# Fitting an antibody to the helical face of a plasmid stabilization protein

Where hydrophobic side chains lie among charged ones, a binder faces a chemical problem: it must cover the greasy surface without stripping water from charges it cannot pair. This largely helical site, on a plasmid stabilization system protein from Alteromonadaceae, posed that problem to an antibody Fv. All structures and outcomes here are predictions from a structural model, unverified by experiment.

Target: MPVYRLTNAADEDLEKIIRYGIRHFGESSAIEFYEGLLSVLNAITNSPDQYPFAFTAHEKFQKAVYESYAVFFVQKPEYIEITRVLRKENYNQLLD

Starting antibody: VH: EVQLQESGTELVKPGASVKISCKASGYKFAYYEIHWVKQRPEQGLEWIGYIDPVFGKIKYNEKFKVKATLTADQSSSTAYMQLNSLTSEDSAVYFCKRQLFSTIAITYWGQGTTLTVSS VL: DIELTQSPSSLSASLGGKVTITCKASQDISDELGWYQHKPGKGPRLLIHYASNLQPGIPSRFRGSGSGRDYSFSISNLEGGDIATYYCLQSDKGYTFGGGTKLEIK

Backbone model:
Amino acid sequence: MPVYRLTNAADEDLEKIIRYGIRHFGESSAIEFYEGLLSVLNAITNSPDQYPFAFTAHEKFQKAVYESYAVFFVQKPEYIEITRVLRKENYNQLLD
Amino acid sequence: EVQLQESGTELVKPGASVKISCKASGYKFAYYEIHWVKQRPEQGLEWIGYIDPVFGKIKYNEKFKVKATLTADQSSSTAYMQLNSLTSEDSAVYFCKRQLFSTIAITYWGQGTTLTVSS
Amino acid sequence: DIELTQSPSSLSASLGGKVTITCKASQDISDELGWYQHKPGKGPRLLIHYASNLQPGIPSRFRGSGSGRDYSFSISNLEGGDIATYYCLQSDKGYTFGGGTKLEIK
Repeated sequence: MPVYRLTNAADEDLEKIIRYGIRHFGESSAIEFYEGLLSVLNAITNSPDQYPFAFTAHEKFQKAVYESYAVFFVQKPEYIEITRVLRKENYNQLLD
Repeated sequence: EVQLQESGTELVKPGASVKISCKASGYKFAYYEIHWVKQRPEQGLEWIGYIDPVFGKIKYNEKFKVKATLTADQSSSTAYMQLNSLTSEDSAVYFCKRQLFSTIAITYWGQGTTLTVSS
Repeated sequence: DIELTQSPSSLSASLGGKVTITCKASQDISDELGWYQHKPGKGPRLLIHYASNLQPGIPSRFRGSGSGRDYSFSISNLEGGDIATYYCLQSDKGYTFGGGTKLEIK
């Protein structure tokens, strides 16, 4: 079983980021960024409790920072669920 | 160097099943999707589906939903496609390819597996 | 499902010449269209992605254009090494290949 999973929203976030990177910075830069991001996901799964918490009115989640992005996640019994990957200026999408 | 090594040639009888393998090397297997494509000389190329070992996602072309089953084994860096209830229409070359989401620009192809279904 | 109608199904042209292949989608695919070259015994090779973006190492005599539903692919200054079957592929919603165009050089 995978150690972490993407929500549909996080999947769309990543796809947009990668498409943008390919178009504006080229394939090599996009791959480098993506692999760096996955290294952050692996680090989250190894020590998830060291990451700061963030809250909405109804939900508690955690945040990890990678370059100009924030990775939002929730710990589940058997995996880490990545809920969003957003540029820092777009955090308001998580707030109600 | 990214490489995808497939099973090679398979000769099977109608009604049987076959499991085609795609062994990956030169990259972190869990980081990328593996897509499967069917190629017949006169009918061209058809997308079968993909498996994403890192995010646990599997998707099929509706045409192949019953015919094909995709799996992956991260410990051996190998993706598999099982084809069931084989007929002569399943005789084809089957390619695996590594892809990053729907971005076709970042892809690597296996050498192909030739499947012959003969009575 | 998105359908791709690729035309023509086969072409014959002379060395040094030019050919054009078209691909029409059943709906707007927002330039999510690639062009592949396929030779027997080898895996397909991506030449162009996002309708007009040349892959690294592909000569500029290969060209893609179009938008919306209507896309074109051309090869100028044809060489013997261009003998292959060419396919368009949409990746906007699922994945659909065109029917292919077999290029022969006389």

Numbering runs sequentially along each chain. Antibody residues are labelled VH or VL, and unlabelled residues belong to the target. Each design was built on, and compared with, the best so far, called the working design.

## CDR-H1 and CDR-L2

Incorporating VH Y31F + VL Q55P was predicted to leave affinity about the same. VH F31 kept the tyrosine's packing on E35 and L38 and its backbone hydrogen bond to Y34, but had no hydroxyl for N42. VL P55 gave up a hydrogen bond to E27. Neither lost bond seemed essential, and the starting antibody remained the working design.

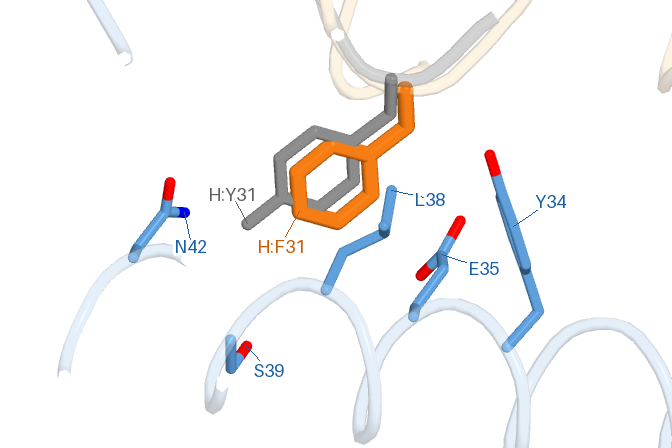
VH Y31F near Y34, E35, L38 and N42, with the old side chain gray, the new one orange and target residues blue. Only one of the repeated predictions is pictured each time, with dashes for its possible hydrogen bonds; the text goes by what most predictions agree on, which may be fewer bonds.

Carrying VH Y31K + VL Q55H, the binder formed a weaker predicted interaction. A flexible lysine replaced the ring that had lain against E35 and L38, and histidine replaced the partner of E27. The model could not place this antibody reliably, so the cause remained uncertain.

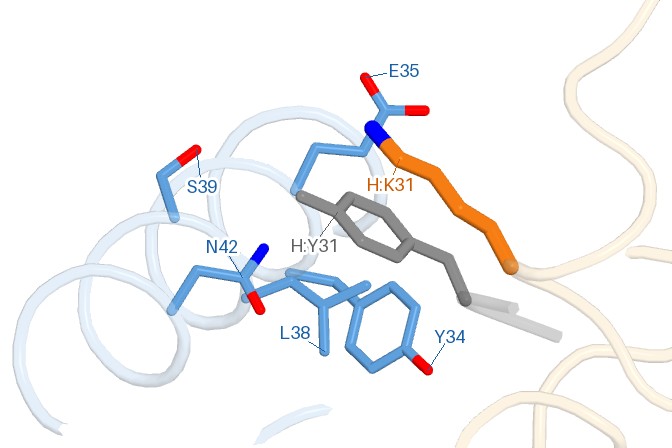
VH Y31K near Y34, E35, L38 and N42.

## CDR-H3 and the helical face

With VH A105P + I106V, binding would probably have been compromised. In CDR-H3, VH A105 had rested on E27, and VH I106 on I22, E27 and I31. No dependable pose emerged to show what became of those contacts, and the pair was dropped.

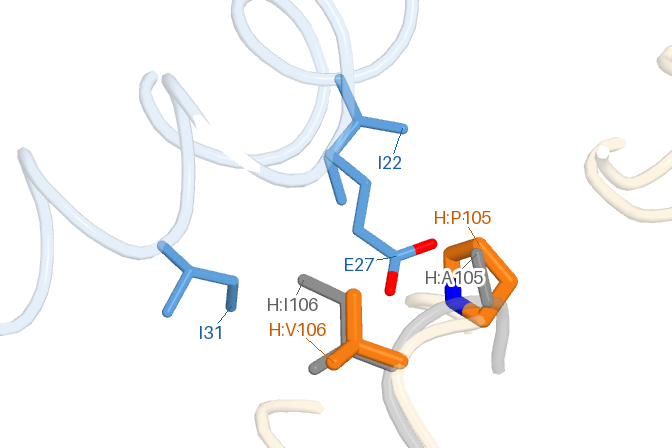
VH A105P + I106V near I22, E27 and I31.

VH V54I + F101T was predicted to reduce affinity. In CDR-H2, VH I54 settled against Y4 and L38, where valine had only grazed P2 and Y4. However, VH T101 kept I18 and Y34 while losing the phenylalanine's contacts with L14 and E15. Threonine may have been too short, though the two mutations were not separated.

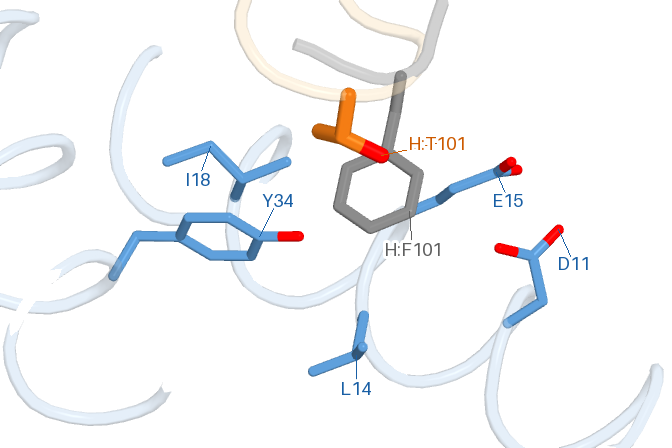
VH F101T near L14, E15, I18 and Y34.

Upon VH L100F + I106V, the modelled complex formed more readily, and this became the working design. VH L100 had touched I18 and Y34; the larger ring also reached I22, A30 and I31, while VH V106 withdrew to E27 alone. The pose shifted, bringing CDR-H2 against L14, Y34 and L38 but breaking hydrogen bonds to E15, Y34 and E35. Better hydrophobic coverage plausibly outweighed those losses, although credit belonged to the pair.

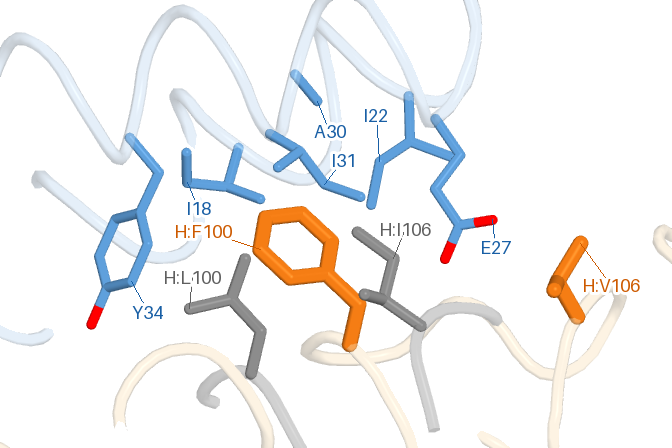
VH L100F + I106V near I18, I22, E27, A30, I31 and Y34.

Variant VH F101R behaved as an improved binder in the model and was carried forward. Phenylalanine had covered L14, I18 and Y34. Arginine still lay against Y34, but formed salt bridges with D11 and E15 and a hydrogen bond to the D11 backbone. Its long stem and charged tip apparently suited this border between hydrophobic and acidic surface. Elsewhere, VL D92 gained a salt bridge with R19.

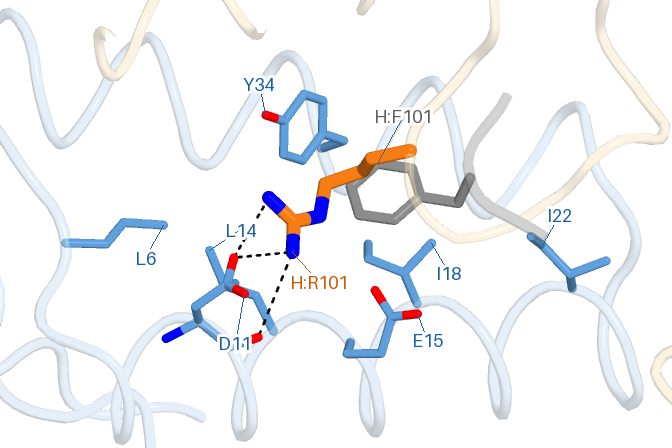
VH F101R near D11, L14, E15, I18 and Y34.

## The light chain and CDR-H2

Incorporating VL E32Y + S91N was predicted to boost affinity, giving a new working design. VL Y32, in CDR-L1, kept the packing on R19 but surrendered salt bridges with R19 and R23. VL N91, in CDR-L3, preserved a backbone hydrogen bond to R19. VH S102 gained one too, and VH Y32 recovered its bond to E35. An aromatic ring can lie favorably against arginine, which may have helped, but neither mutation was tested alone.

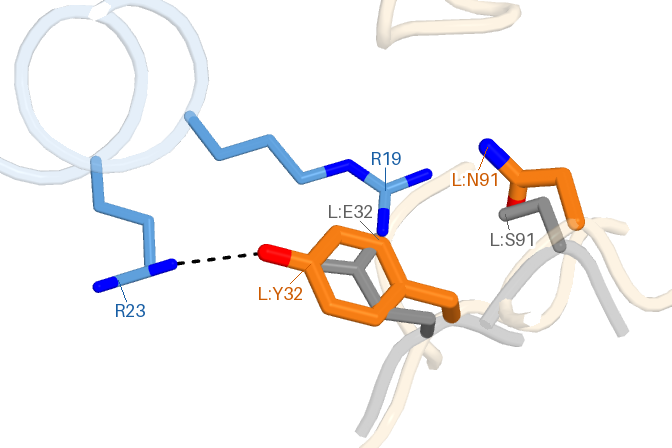
VL E32Y + S91N near R19 and R23.

Carrying VH D52N, the antibody had a weaker computed interaction. This CDR-H2 aspartate had only brushed Y34, and asparagine made no lasting contact. Packing on E35, L38 and A30 was lost in some places while new packing appeared in others, so the contacts offered no clear explanation. The aspartate stayed.

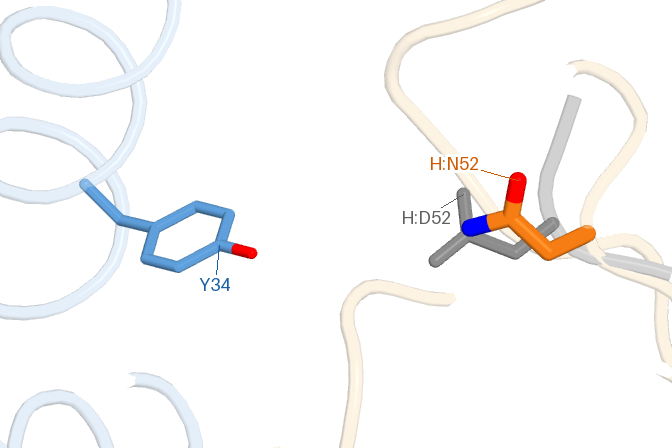
VH D52N near Y34.

Had VL D92Y been adopted, binding would probably have suffered. The salt bridge with R19 gave way to a backbone hydrogen bond, and VH S102 slipped off I18. Because VL E32 was already gone, this mutation removed the remaining acidic partner of R19, a likely reason for the decline.

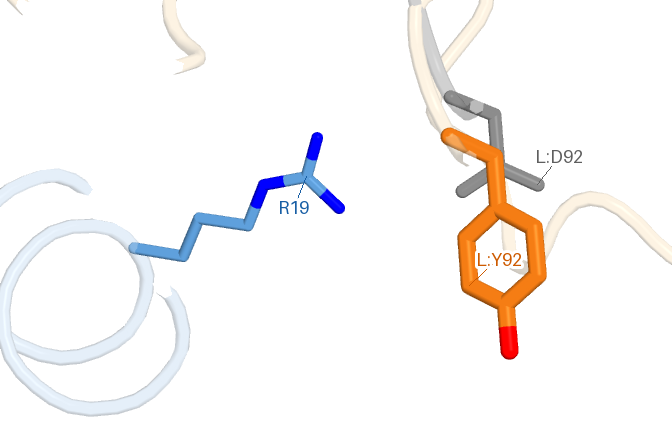
VL D92Y near R19.

## CDR-H3 and its surroundings

VH A105P alone was predicted to reduce affinity sharply. Both residues merely skimmed E27, but VH S102 lost its packing on I18 and VH F55 its packing on R5. Proline restricts the backbone and removes its amide hydrogen, so the cost may have lain in the shape of the loop.

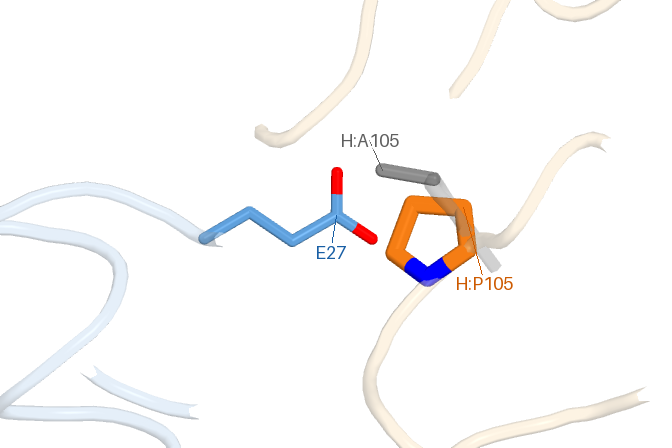
VH A105P near E27.

Upon VH T103S, the modelled complex formed about as readily as before. Without threonine's methyl group, the residue left I22 and hydrogen-bonded to E27, while VH F100 took up contact with I22. These exchanges seemed to balance, and the working design kept threonine.

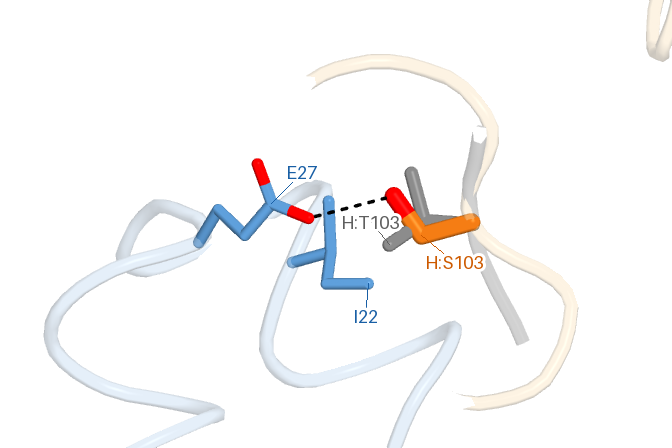
VH T103S near I22 and E27.

Variant VH R101F + VL S30D behaved as a poorer binder in the model. The restored ring covered L14, I18 and Y34 but forfeited the salt bridges with D11 and E15. VL D30, in place of a serine with no stable contact, hardly reached R23. The result agreed with the earlier preference for arginine.

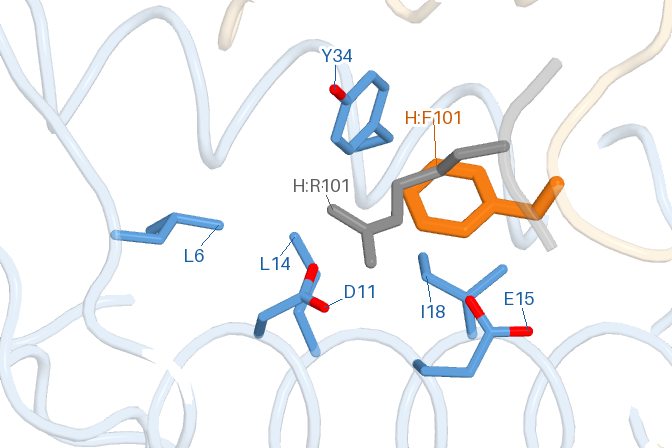
VH R101F near D11, L14, E15, I18 and Y34.

Incorporating VH S102W was predicted to lower affinity. Serine had hydrogen-bonded to E15, made a backbone hydrogen bond with R19, and nestled against I18 and R19. Tryptophan touched all three plus Y34, but made neither bond, and VH R101 lost its hold on Y34. Bulk appeared a poor substitute for well-placed polar contacts.

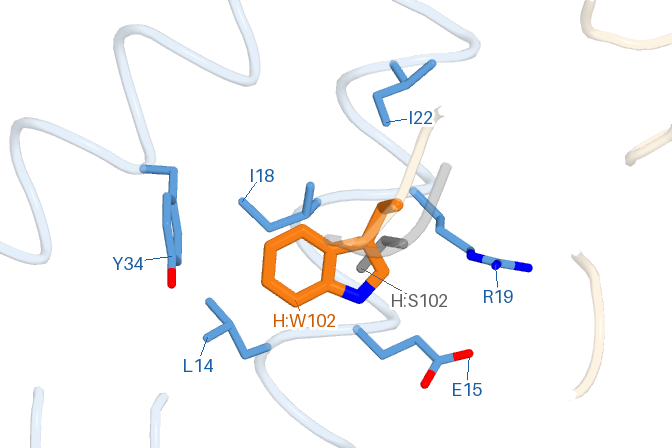
VH S102W near E15, I18, R19 and Y34.

Carrying VH R101F + VL N53K, the binder formed a weaker predicted interaction. Neither residue at VL 53, in CDR-L2, engaged the target steadily. Phenylalanine again traded the bridges to D11 and E15 for hydrophobic packing, making it the likelier cause.

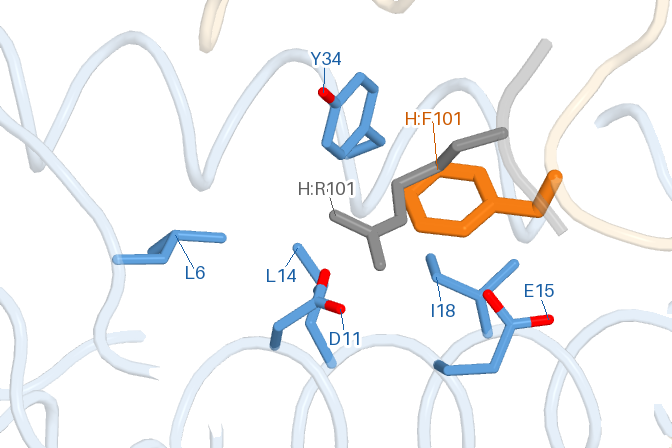
VH R101F beside D11, L14, E15, I18 and Y34.

With VH F100M, binding would probably have been essentially unchanged. Methionine met the same residues as phenylalanine: I18, A30, I31 and Y34. This suggested that the patch needed hydrophobic reach more than aromaticity. The working design retained phenylalanine.

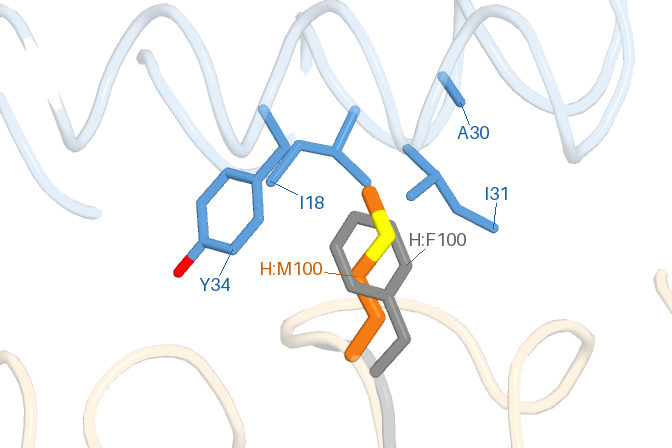
VH F100M near I18, A30, I31 and Y34.

VH R101V + VL H49K was predicted to reduce affinity greatly. VL K49, a framework residue, made a salt bridge with E27, which histidine had scarcely contacted. VH V101 kept only Y34, with neither arginine's charge pairs nor phenylalanine's broad coverage. That loss probably dominated, though a cost from the lysine could not be excluded.

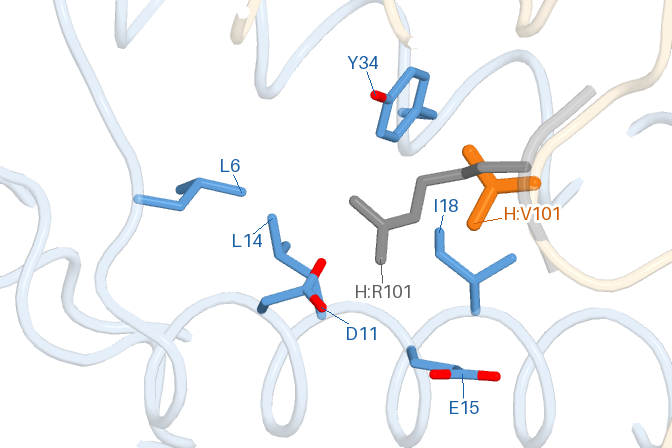
VH R101V near D11, E15 and Y34.

Upon VH I34M + A105P, the modelled complex formed far less readily. VH 34, in CDR-H1, made no persistent target contact as either residue. VH P105 pressed more closely on E27, but VH V106 left it and VH S102 left I18. Since the proline alone had been similarly costly, it was the likely cause.

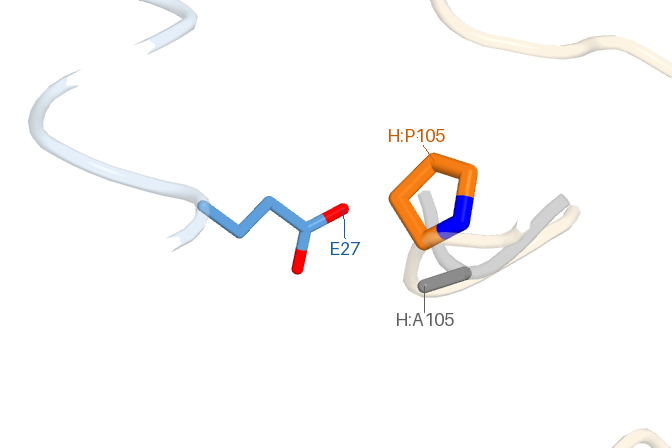
VH A105P beside E27.

## What this target wants

The best design carried VH L100F + F101R + I106V and VL E32Y + S91N. It had a confidently modelled interface and was predicted to bind far better than the starting antibody.

Final antibody: VH: EVQLQESGTELVKPGASVKISCKASGYKFAYYEIHWVKQRPEQGLEWIGYIDPVFGKIKYNEKFKVKATLTADQSSSTAYMQLNSLTSEDSAVYFCKRQFRSTIAVTYWGQGTTLTVSS VL: DIELTQSPSSLSASLGGKVTITCKASQDISDYLGWYQHKPGKGPRLLIHYASNLQPGIPSRFRGSGSGRDYSFSISNLEGGDIATYYCLQNDKGYTFGGGTKLEIK

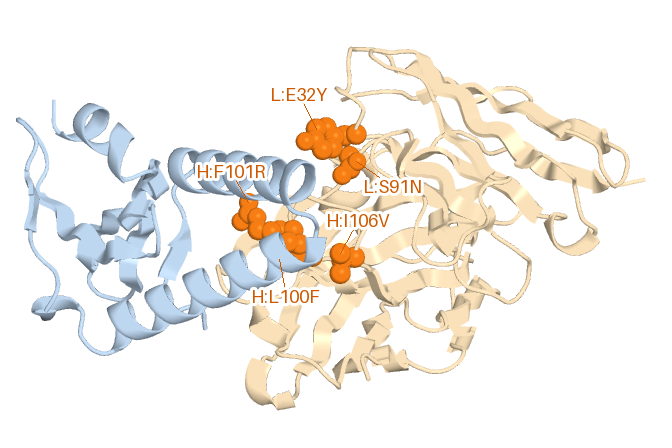
The final complex, with the target pale blue, the antibody pale orange and side chains that differ from the start as orange spheres.

The predictions favored a CDR-H3 that followed the target's changing chemistry: a large hydrophobic residue at VH 100, phenylalanine or methionine, over I18, A30, I31 and Y34; arginine at VH 101 for D11 and E15; and a small hydrogen-bonding serine at VH 102 between E15 and R19. Threonine and serine served about equally at VH 103.

Around this core, they favored an acid at VL 92 for R19, together with the VL Y32 and N91 pair. The modelled interface also rested on an aromatic VH 31 against E35 and L38, on VH V54 and F55 around Y4 and L38, and on the salt bridge from VH K57 to D11, although VH 55 and 57 were never varied.

The predictions argued against proline at VH 105, short or uncharged residues at VH 101, tryptophan at VH 102, and replacing the aspartates at VH 52 and VL 92.